Q: What surface does this minibinder cover? The target is a zeta toxin domain-containing protein from the Pseudomonas syringae group.

Target: MSLDQQAFQDFFTSHPLIVREQLGAQAEHFTVVGQSLMIDAIQINSYHSSVVADFIRHQLLEQAASFTFETVMSDRSKVDFIKKARSLGYRTYLYFVSTEAPEININRVAIRVGEGGHDVKPETIRARYHRCLALLPEAIQASSRAYLFDNSGAEAELEVEITDALAVEYKFDDVTEWCSSAIDALDQLVTHS

Starting binder: DDDDADVGLGIRVVDPDADDASGPNTIALVPPDKVTPEEDDDLGRRLARAVRRAVNRALRALQ

Here is the predicted structure of the unmutated complex.
Amino acid sequence: MSLDQQAFQDFFTSHPLIVREQLGAQAEHFTVVGQSLMIDAIQINSYHSSVVADFIRHQLLEQAASFTFETVMSDRSKVDFIKKARSLGYRTYLYFVSTEAPEININRVAIRVGEGGHDVKPETIRARYHRCLALLPEAIQASSRAYLFDNSGAEAELEVEITDALAVEYKFDDVTEWCSSAIDALDQLVTHS
Amino acid sequence: DDDDADVGLGIRVVDPDADDASGPNTIALVPPDKVTPEEDDDLGRRLARAVRRAVNRALRALQ
Repeated sequence: MSLDQQAFQDFFTSHPLIVREQLGAQAEHFTVVGQSLMIDAIQINSYHSSVVADFIRHQLLEQAASFTFETVMSDRSKVDFIKKARSLGYRTYLYFVSTEAPEININRVAIRVGEGGHDVKPETIRARYHRCLALLPEAIQASSRAYLFDNSGAEAELEVEITDALAVEYKFDDVTEWCSSAIDALDQLVTHS
Repeated sequence: DDDDADVGLGIRVVDPDADDASGPNTIALVPPDKVTPEEDDDLGRRLARAVRRAVNRALRALQ
């Protein structure tokens, strides 16, 4: 993948997150050298990492590369990115994982923290849970194929497969509530577009 | 044989906030000249099996 210094500088300084947080002057600490991004004289934070990941995704699209990205998808910008890829002729495949309740996710994080893993506050987990589900119908609509997995139990189960936002294959007679709610909401979007 | 190793997409971009114990969501993006309509269903389902395996590996680590 080729990287360009001016393209990075323009992307960084105009990025909505950088503008909102008034971090534009920090662009001088980032230098493209060959295919590497060099960072000097500042501490890297989550804003920097997010903008760099976003830049890389956009560069991969511009170069017509095949790639995956992993995300919580609790922000509309991720859905907008899928839509952009689709508008460029990409096939887009969504693999979405959720549970019947955010308390399941909170408990799993607590177990992970007890074993030395990374912590996330319960209120953050709840907020992300609901935001992800709110965005899911639009994400499915933007996707060439979507696969909904319920991870409430001991093993993840594929509940629903959706093709071109229209052909819905339920893998069970009685799929989980969050899956059926997502399909109901998708039907509303498709009917009104 | 790992299905996640054989899908041929190679490049992964991990969002810095992708830290959910239920597993991250994955979006795969393939340009139109790299997959035919006939190949589309097979690719999508192979990736789905790889994602399921990755999620189940993460769940077992919690047990």

A: It pairs with exposed target strands, lays a long helix across their aromatic side chains, and reaches neighboring helices bearing arginines. These binders were never made or assayed, so every structure and outcome here is computed.

Q: The first candidate has L9P and G44A. Binder L9 rests against target T68, and G44, in the long helix, hydrogen-bonds through its backbone to target Y95. Should the binder engage more strongly in the prediction?

A: Yes, it is predicted to, and this becomes the baseline for further changes. A44 keeps the bond and adds contact with target Y93, R145 and Y147, while P9 only grazes the surface. Alanine plausibly fills a small gap and steadies the helix, though neither change is isolated.

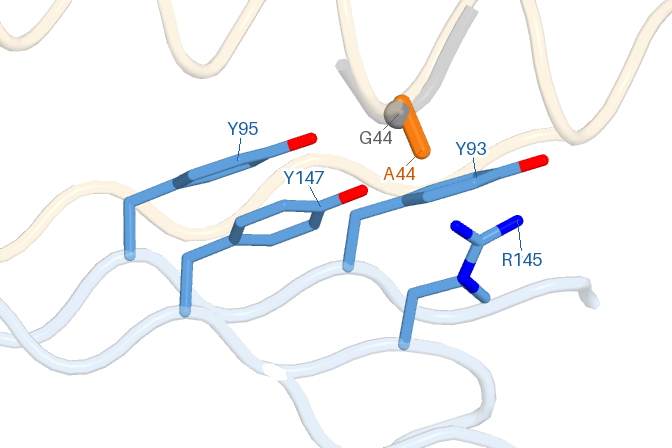
G44A beside target Y93, Y95, R145 and Y147, with the old side chain gray, the new orange and target residues blue. Dashes in these pictures mark polar contacts in a single prediction; the text goes by what most predictions agree on, which may be fewer bonds.

Q: Do V14I, S22F and R52L do anything to predicted binding? Strand residue V14 skims target A53, loop residue S22 hydrogen-bonds to target N105 and N151, and helical R52 meets target F149, E155 and A156.

A: Yes, they strengthen it in the model, and all three join the baseline. I14 touches target E70, F22 target R108, and L52 target F149, A156 and E157. Binder D20 also gains a salt bridge to target R128. Added nonpolar contact may outweigh the lost polar bonds.

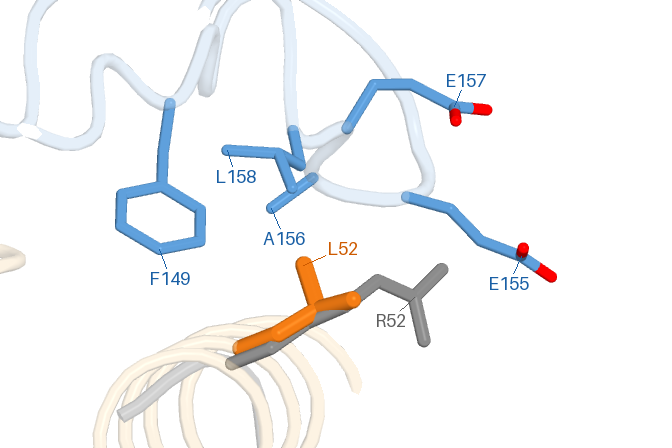
R52L beside target F149, E155, A156 and E157.

Q: Do I14V, F22T and A44G, which alter those new contacts with target E70, R108 and the tyrosines, leave predicted binding unchanged?

A: No, it is predicted to fall, so the baseline stays. V14 hardly reaches target E70, T22 shifts to target N105, and G44 retains only its backbone bond. Lost packing is the likely cost.

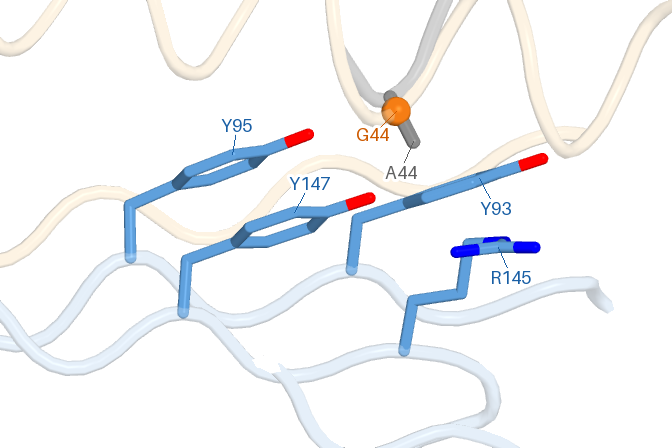
A44G beside target Y93, Y95, R145 and Y147.

Q: Is tighter or looser binding expected after P31V and A44V? Binder loop residue P31 nestles against target A64, A65, S66 and Y90, and A44 against target Y93, R145 and Y147.

A: Far looser, by prediction. The binder cannot be placed reliably, so its contacts are unknown. Branched valine may crowd position 44, or the loop may need proline's rigidity.

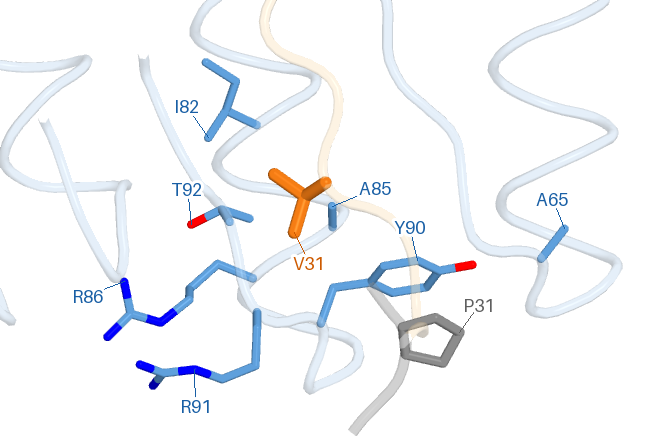
P31V laid onto the earlier design's pose, near target A65, Y90 and R91.

Q: Would modelled binding be better or worse after G8L and P24V? These loop residues only brush the target, G8 at T68 and P24 at E70, T71 and V97.

A: Neither, it is expected to be similar. Both replacements stay just as peripheral, which probably explains the indifference.

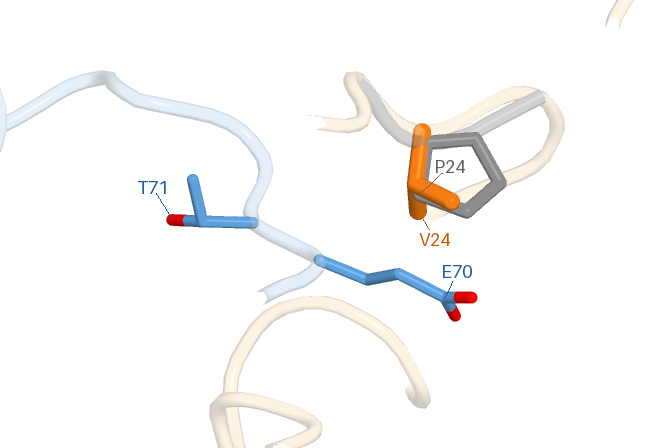
P24V beside target E70 and T71.

Q: Will those two changes strengthen predicted engagement alongside F22T, which removes the ring lying on target R108?

A: No, computed binding is about as strong, and the baseline holds. L8 and V24 now touch target T68 and E70 respectively, while T22 finds target N105 and I125. This loop seems able to trade one contact for another.

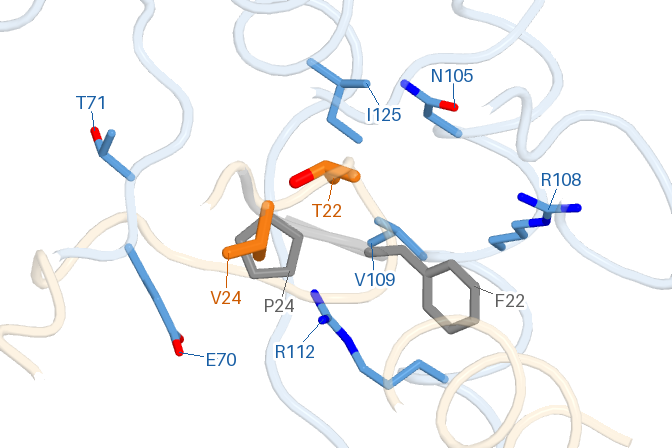
F22T and P24V near target E70, N105, R108 and I125.

Q: Do I27V, L29P and V30S affect modelled binding? All three sit in the binder's second strand, paired with target backbone. I27 contacts target F69, I82 and L94; L29 target F67, F69, F81, Y90 and T92; and V30 target Y93.

A: Yes, predicted binding weakens greatly, with no dependable placement of the binder. Proline lacks the amide hydrogen used in strand pairing, making L29P a suspect, although the other changes also remove hydrophobic bulk.

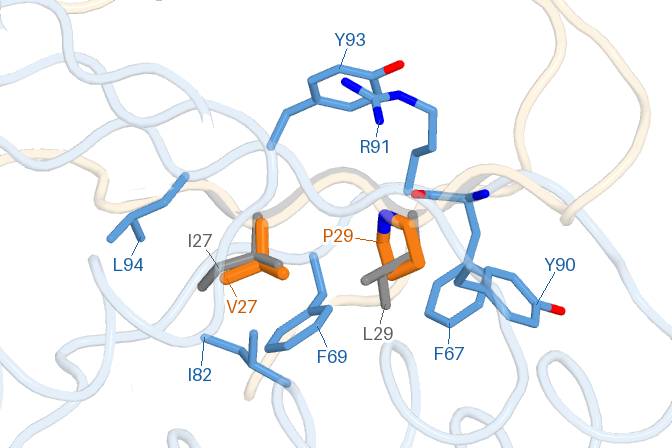
L29P and I27V among target F67, F69, I82, Y90 and L94.

Q: Is predicted binding unchanged by D15L and I27M? Binder D15 forms salt bridges with target R57 and K78 and a backbone bond with target E70, while I27 occupies that hydrophobic patch.

A: No, computed binding goes down. M27 keeps its contacts and adds target Y93, but L15 loses both bridges and the backbone bond, and binder I11 and V13 unpair from target T68. That suggests the lost charge matters, without proving it.

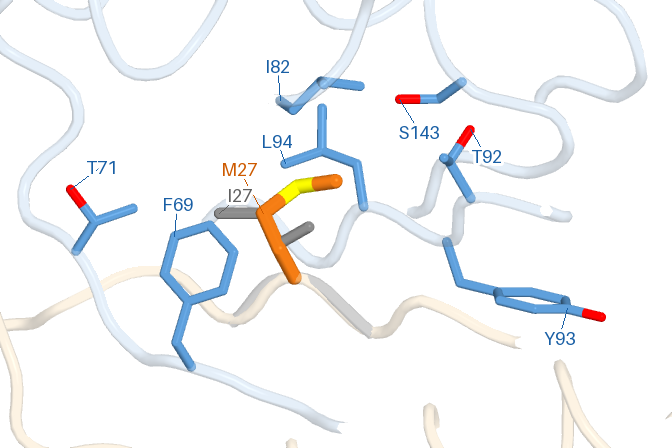
I27M beside target F69, I82, Y93 and L94.

Q: Tighter or looser in the model after P9L and A21P? In the current baseline, P9 lies against target T68 and bonds to its backbone, and A21's backbone bonds to target R112.

A: Looser, as modelled. Both replacements touch the same partners without the hydrogen bonds, and binder V13 and D15 unpair from target E70. Moving a proline between loops may disturb the strand between them.

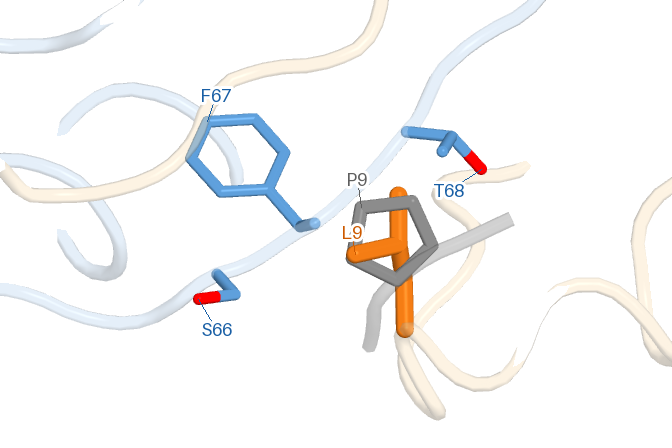
P9L beside target S66, F67 and T68.

Q: Is the binder expected to bind better or worse with P9H and L29T? P9 sits on target T68, and L29 in the target's aromatic cluster.

A: Worse, the prediction suggests. H9 pairs with target E70 instead. T29 keeps its backbone bond but packs against only target F81 and Y90, so threonine may be too small and polar here.

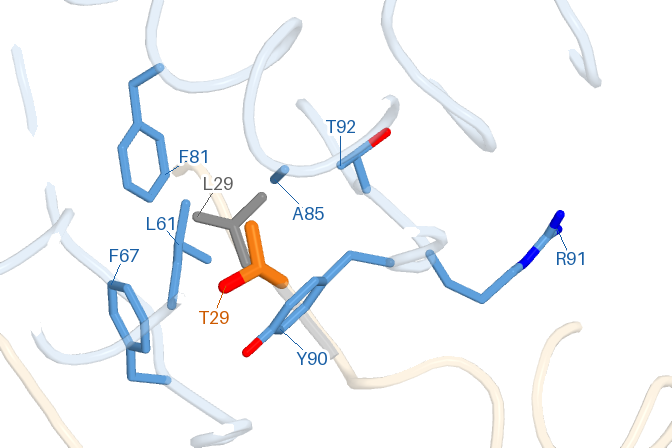
L29T among target F67, F81, Y90 and T92.

Q: Will P24A and Q63M make predicted engagement stronger? P24 skims target E70, T71 and V97, and terminal Q63 scarcely reaches target A154.

A: No, it is computed to be about as strong. M63 settles against target A154 while A24 stays marginal. A contact at a mobile chain end probably adds little.

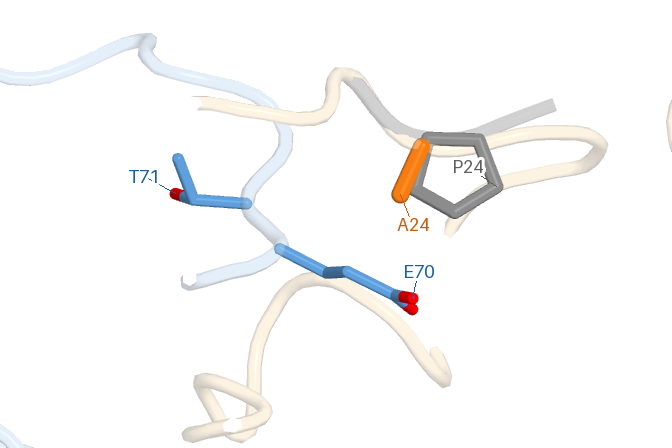
P24A beside target E70 and T71.

Q: Do I14H and V30I do anything to computed binding? These strand residues lean on target E70 and Y93 respectively.

A: Not really, the prediction is neutral. I30 preserves valine's contacts, while H14 hardly meets the target. Binder V13 and D15 unpair from target E70 here too, perhaps offset by new links from binder I11 to target S66 and binder D17 to target K78.

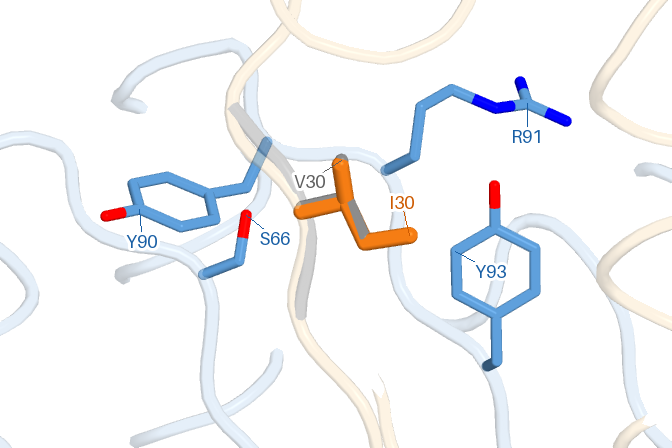
V30I beside target R91 and Y93.

Q: Do A18L and K34G leave modelled binding as it is? A18, in the short helix, touches target E70, and loop residue K34 hydrogen-bonds to target A64's backbone.

A: No, predicted binding drops. L18 adds target T71, but G34 has no stable contact, and binder A21 loses its bond to target R112. Lost bonds and a floppier loop could outweigh the extra packing.

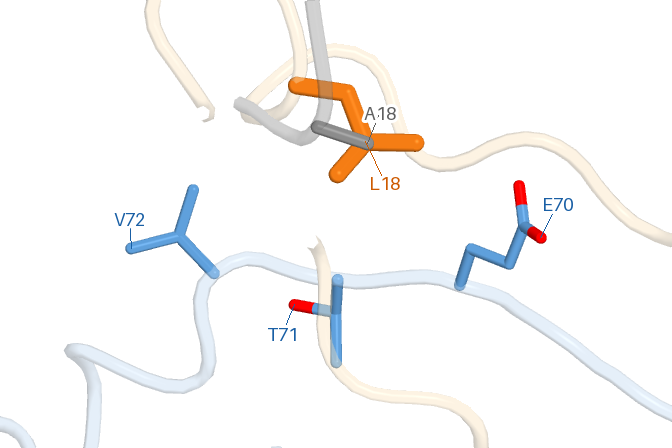
A18L beside target E70, T71 and V72.

Q: Tighter or looser predicted binding after I27L and L29F, in the strand pair filling the hydrophobic patch around target F69?

A: Neither, really, in the model, so the baseline remains. L27 keeps the same partners, and F29 adds target I82 and A85. The patch apparently accepts other large hydrophobic residues without rewarding the extra contact.

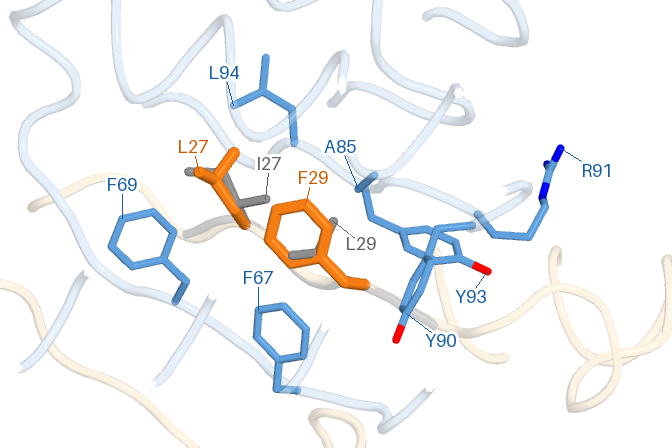
L29F and I27L among target F67, F69, A85, Y90 and L94.

Q: Would G10W, V13E and P16N make computed binding better or worse? G10 grazes target S66 and F67, and P16 rests on target S49 and S50. V13 pairs with the target strand and contacts target A53, I56 and R57.

A: Worse, by prediction. W10 gains target T68 and E70, but E13 and N16 are nearly detached, and the preceding segment pairs differently. A charge at position 13 probably suits valine's largely nonpolar niche poorly.

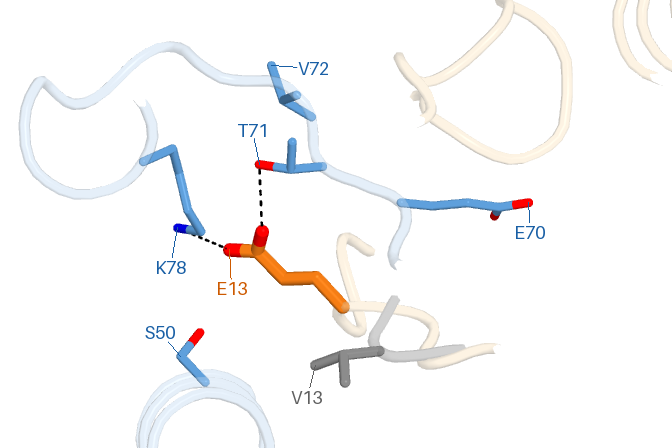
V13E near target S50, E70 and K78, with the old binder laid onto the new pose.

Q: Will F22L, A48L and L59I strengthen modelled engagement? F22 touches target R108. In the long helix, A48 faces target Y95 and Y147, and L59 target R108, N151, E155 and A156.

A: No, predicted binding is far weaker. L48 adds target F149 and L158, but L22 and I59 both leave target R108, and binder D20 loses target R112 and V120. Bulk at position 48 may displace the helix, though the cause is not isolated.

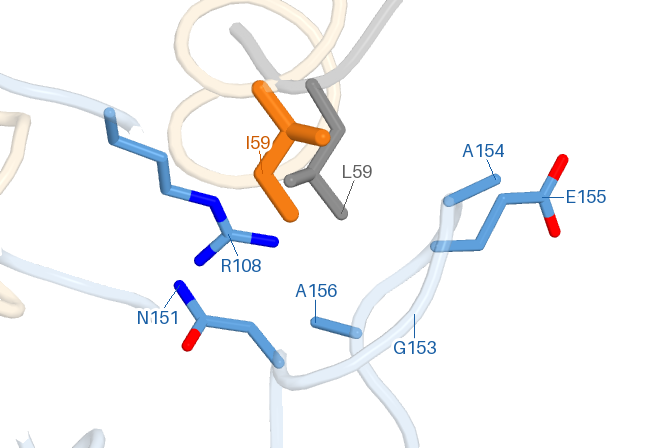
L59I beside target R108, N151, A154, E155 and A156.

Q: Do D15E, V35Y and A48M move predicted binding at all? D15 bridges target R57 and K78, loop residue V35 touches target R91, and A48 faces those two tyrosines.

A: Yes, it is computed to weaken sharply. E15 keeps both bridges, Y35 keeps its partner, and M48 adds target F149 and L158, so these contacts do not explain the loss. A larger residue 48 again accompanies a large decline, hinting at crowding.

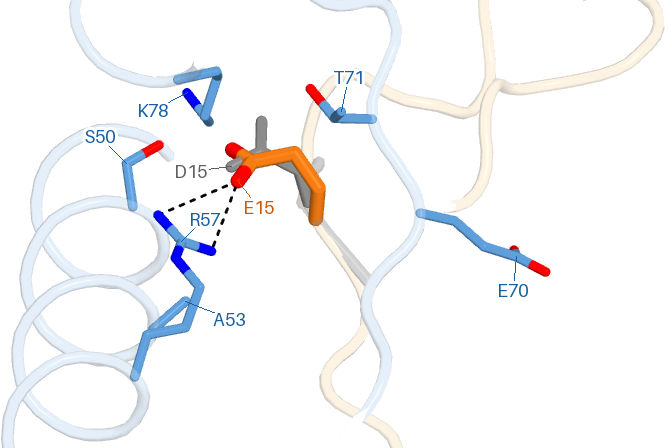
D15E beside target R57, E70, T71 and K78.

Q: Is modelled binding unchanged by A18S, D20E and D40I? A18 touches target E70, and D20 target R112, H118, V120 and R128. Helical D40 bridges target R91 and R145 and hydrogen-bonds to target Y93.

A: No, predicted binding falls steeply. S18 makes little contact, E20 keeps its salt bridge but leaves target H118 and V120, and I40 merely rests on target Y93. Removing an acid from between two arginines is a plausible contributor.

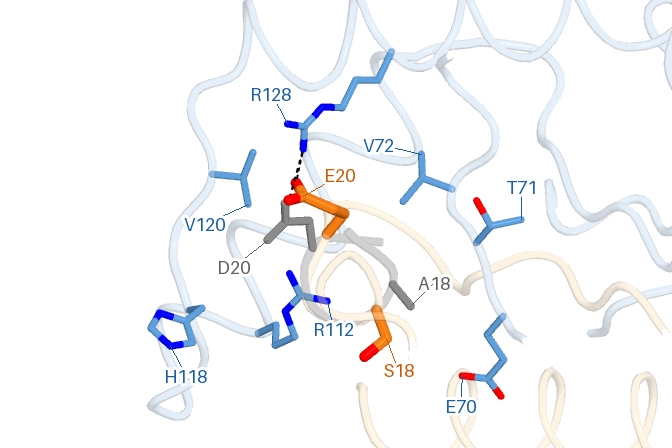
D20E and A18S near target E70, R112, H118, V120 and R128.

Q: Which design comes out best overall?

A: The second candidate, carrying L9P, V14I, S22F, G44A and R52L, is predicted to bind far better than the start, with a confidently modelled interface.

Its sequence: DDDDADVGPGIRVIDPDADDAFGPNTIALVPPDKVTPEEDDDLARRLARAVLRAVNRALRALQ

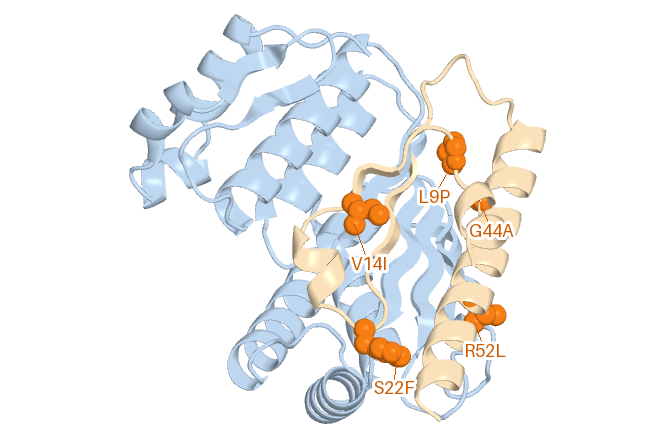
The whole final complex, with the target pale blue, the binder pale orange and side chains differing from the start as orange spheres.

Q: What does this target want from a binder?

A: Since the changes come in groups, preferences at single positions are inferences. The predictions favor an intact binder strand from 25 to 30, with large hydrophobic residues at 27 and 29, plus valine at 13 on the first strand. They favor acids facing the target's basic residues: binder D15 by target R57 and K78, D20 by target R128, and D40 by target R91 and R145.

Along the binder's long helix they favor alanine at 44 and 48, against the target tyrosines, and leucine at 52 and 59. Proline is favored at 9, while 8, 24 and 63 look tolerant. They argue against proline within the second strand, charge at 13, a small polar residue at 29, and extra bulk at 44 or 48. Added contacts alone do not ensure better predicted binding.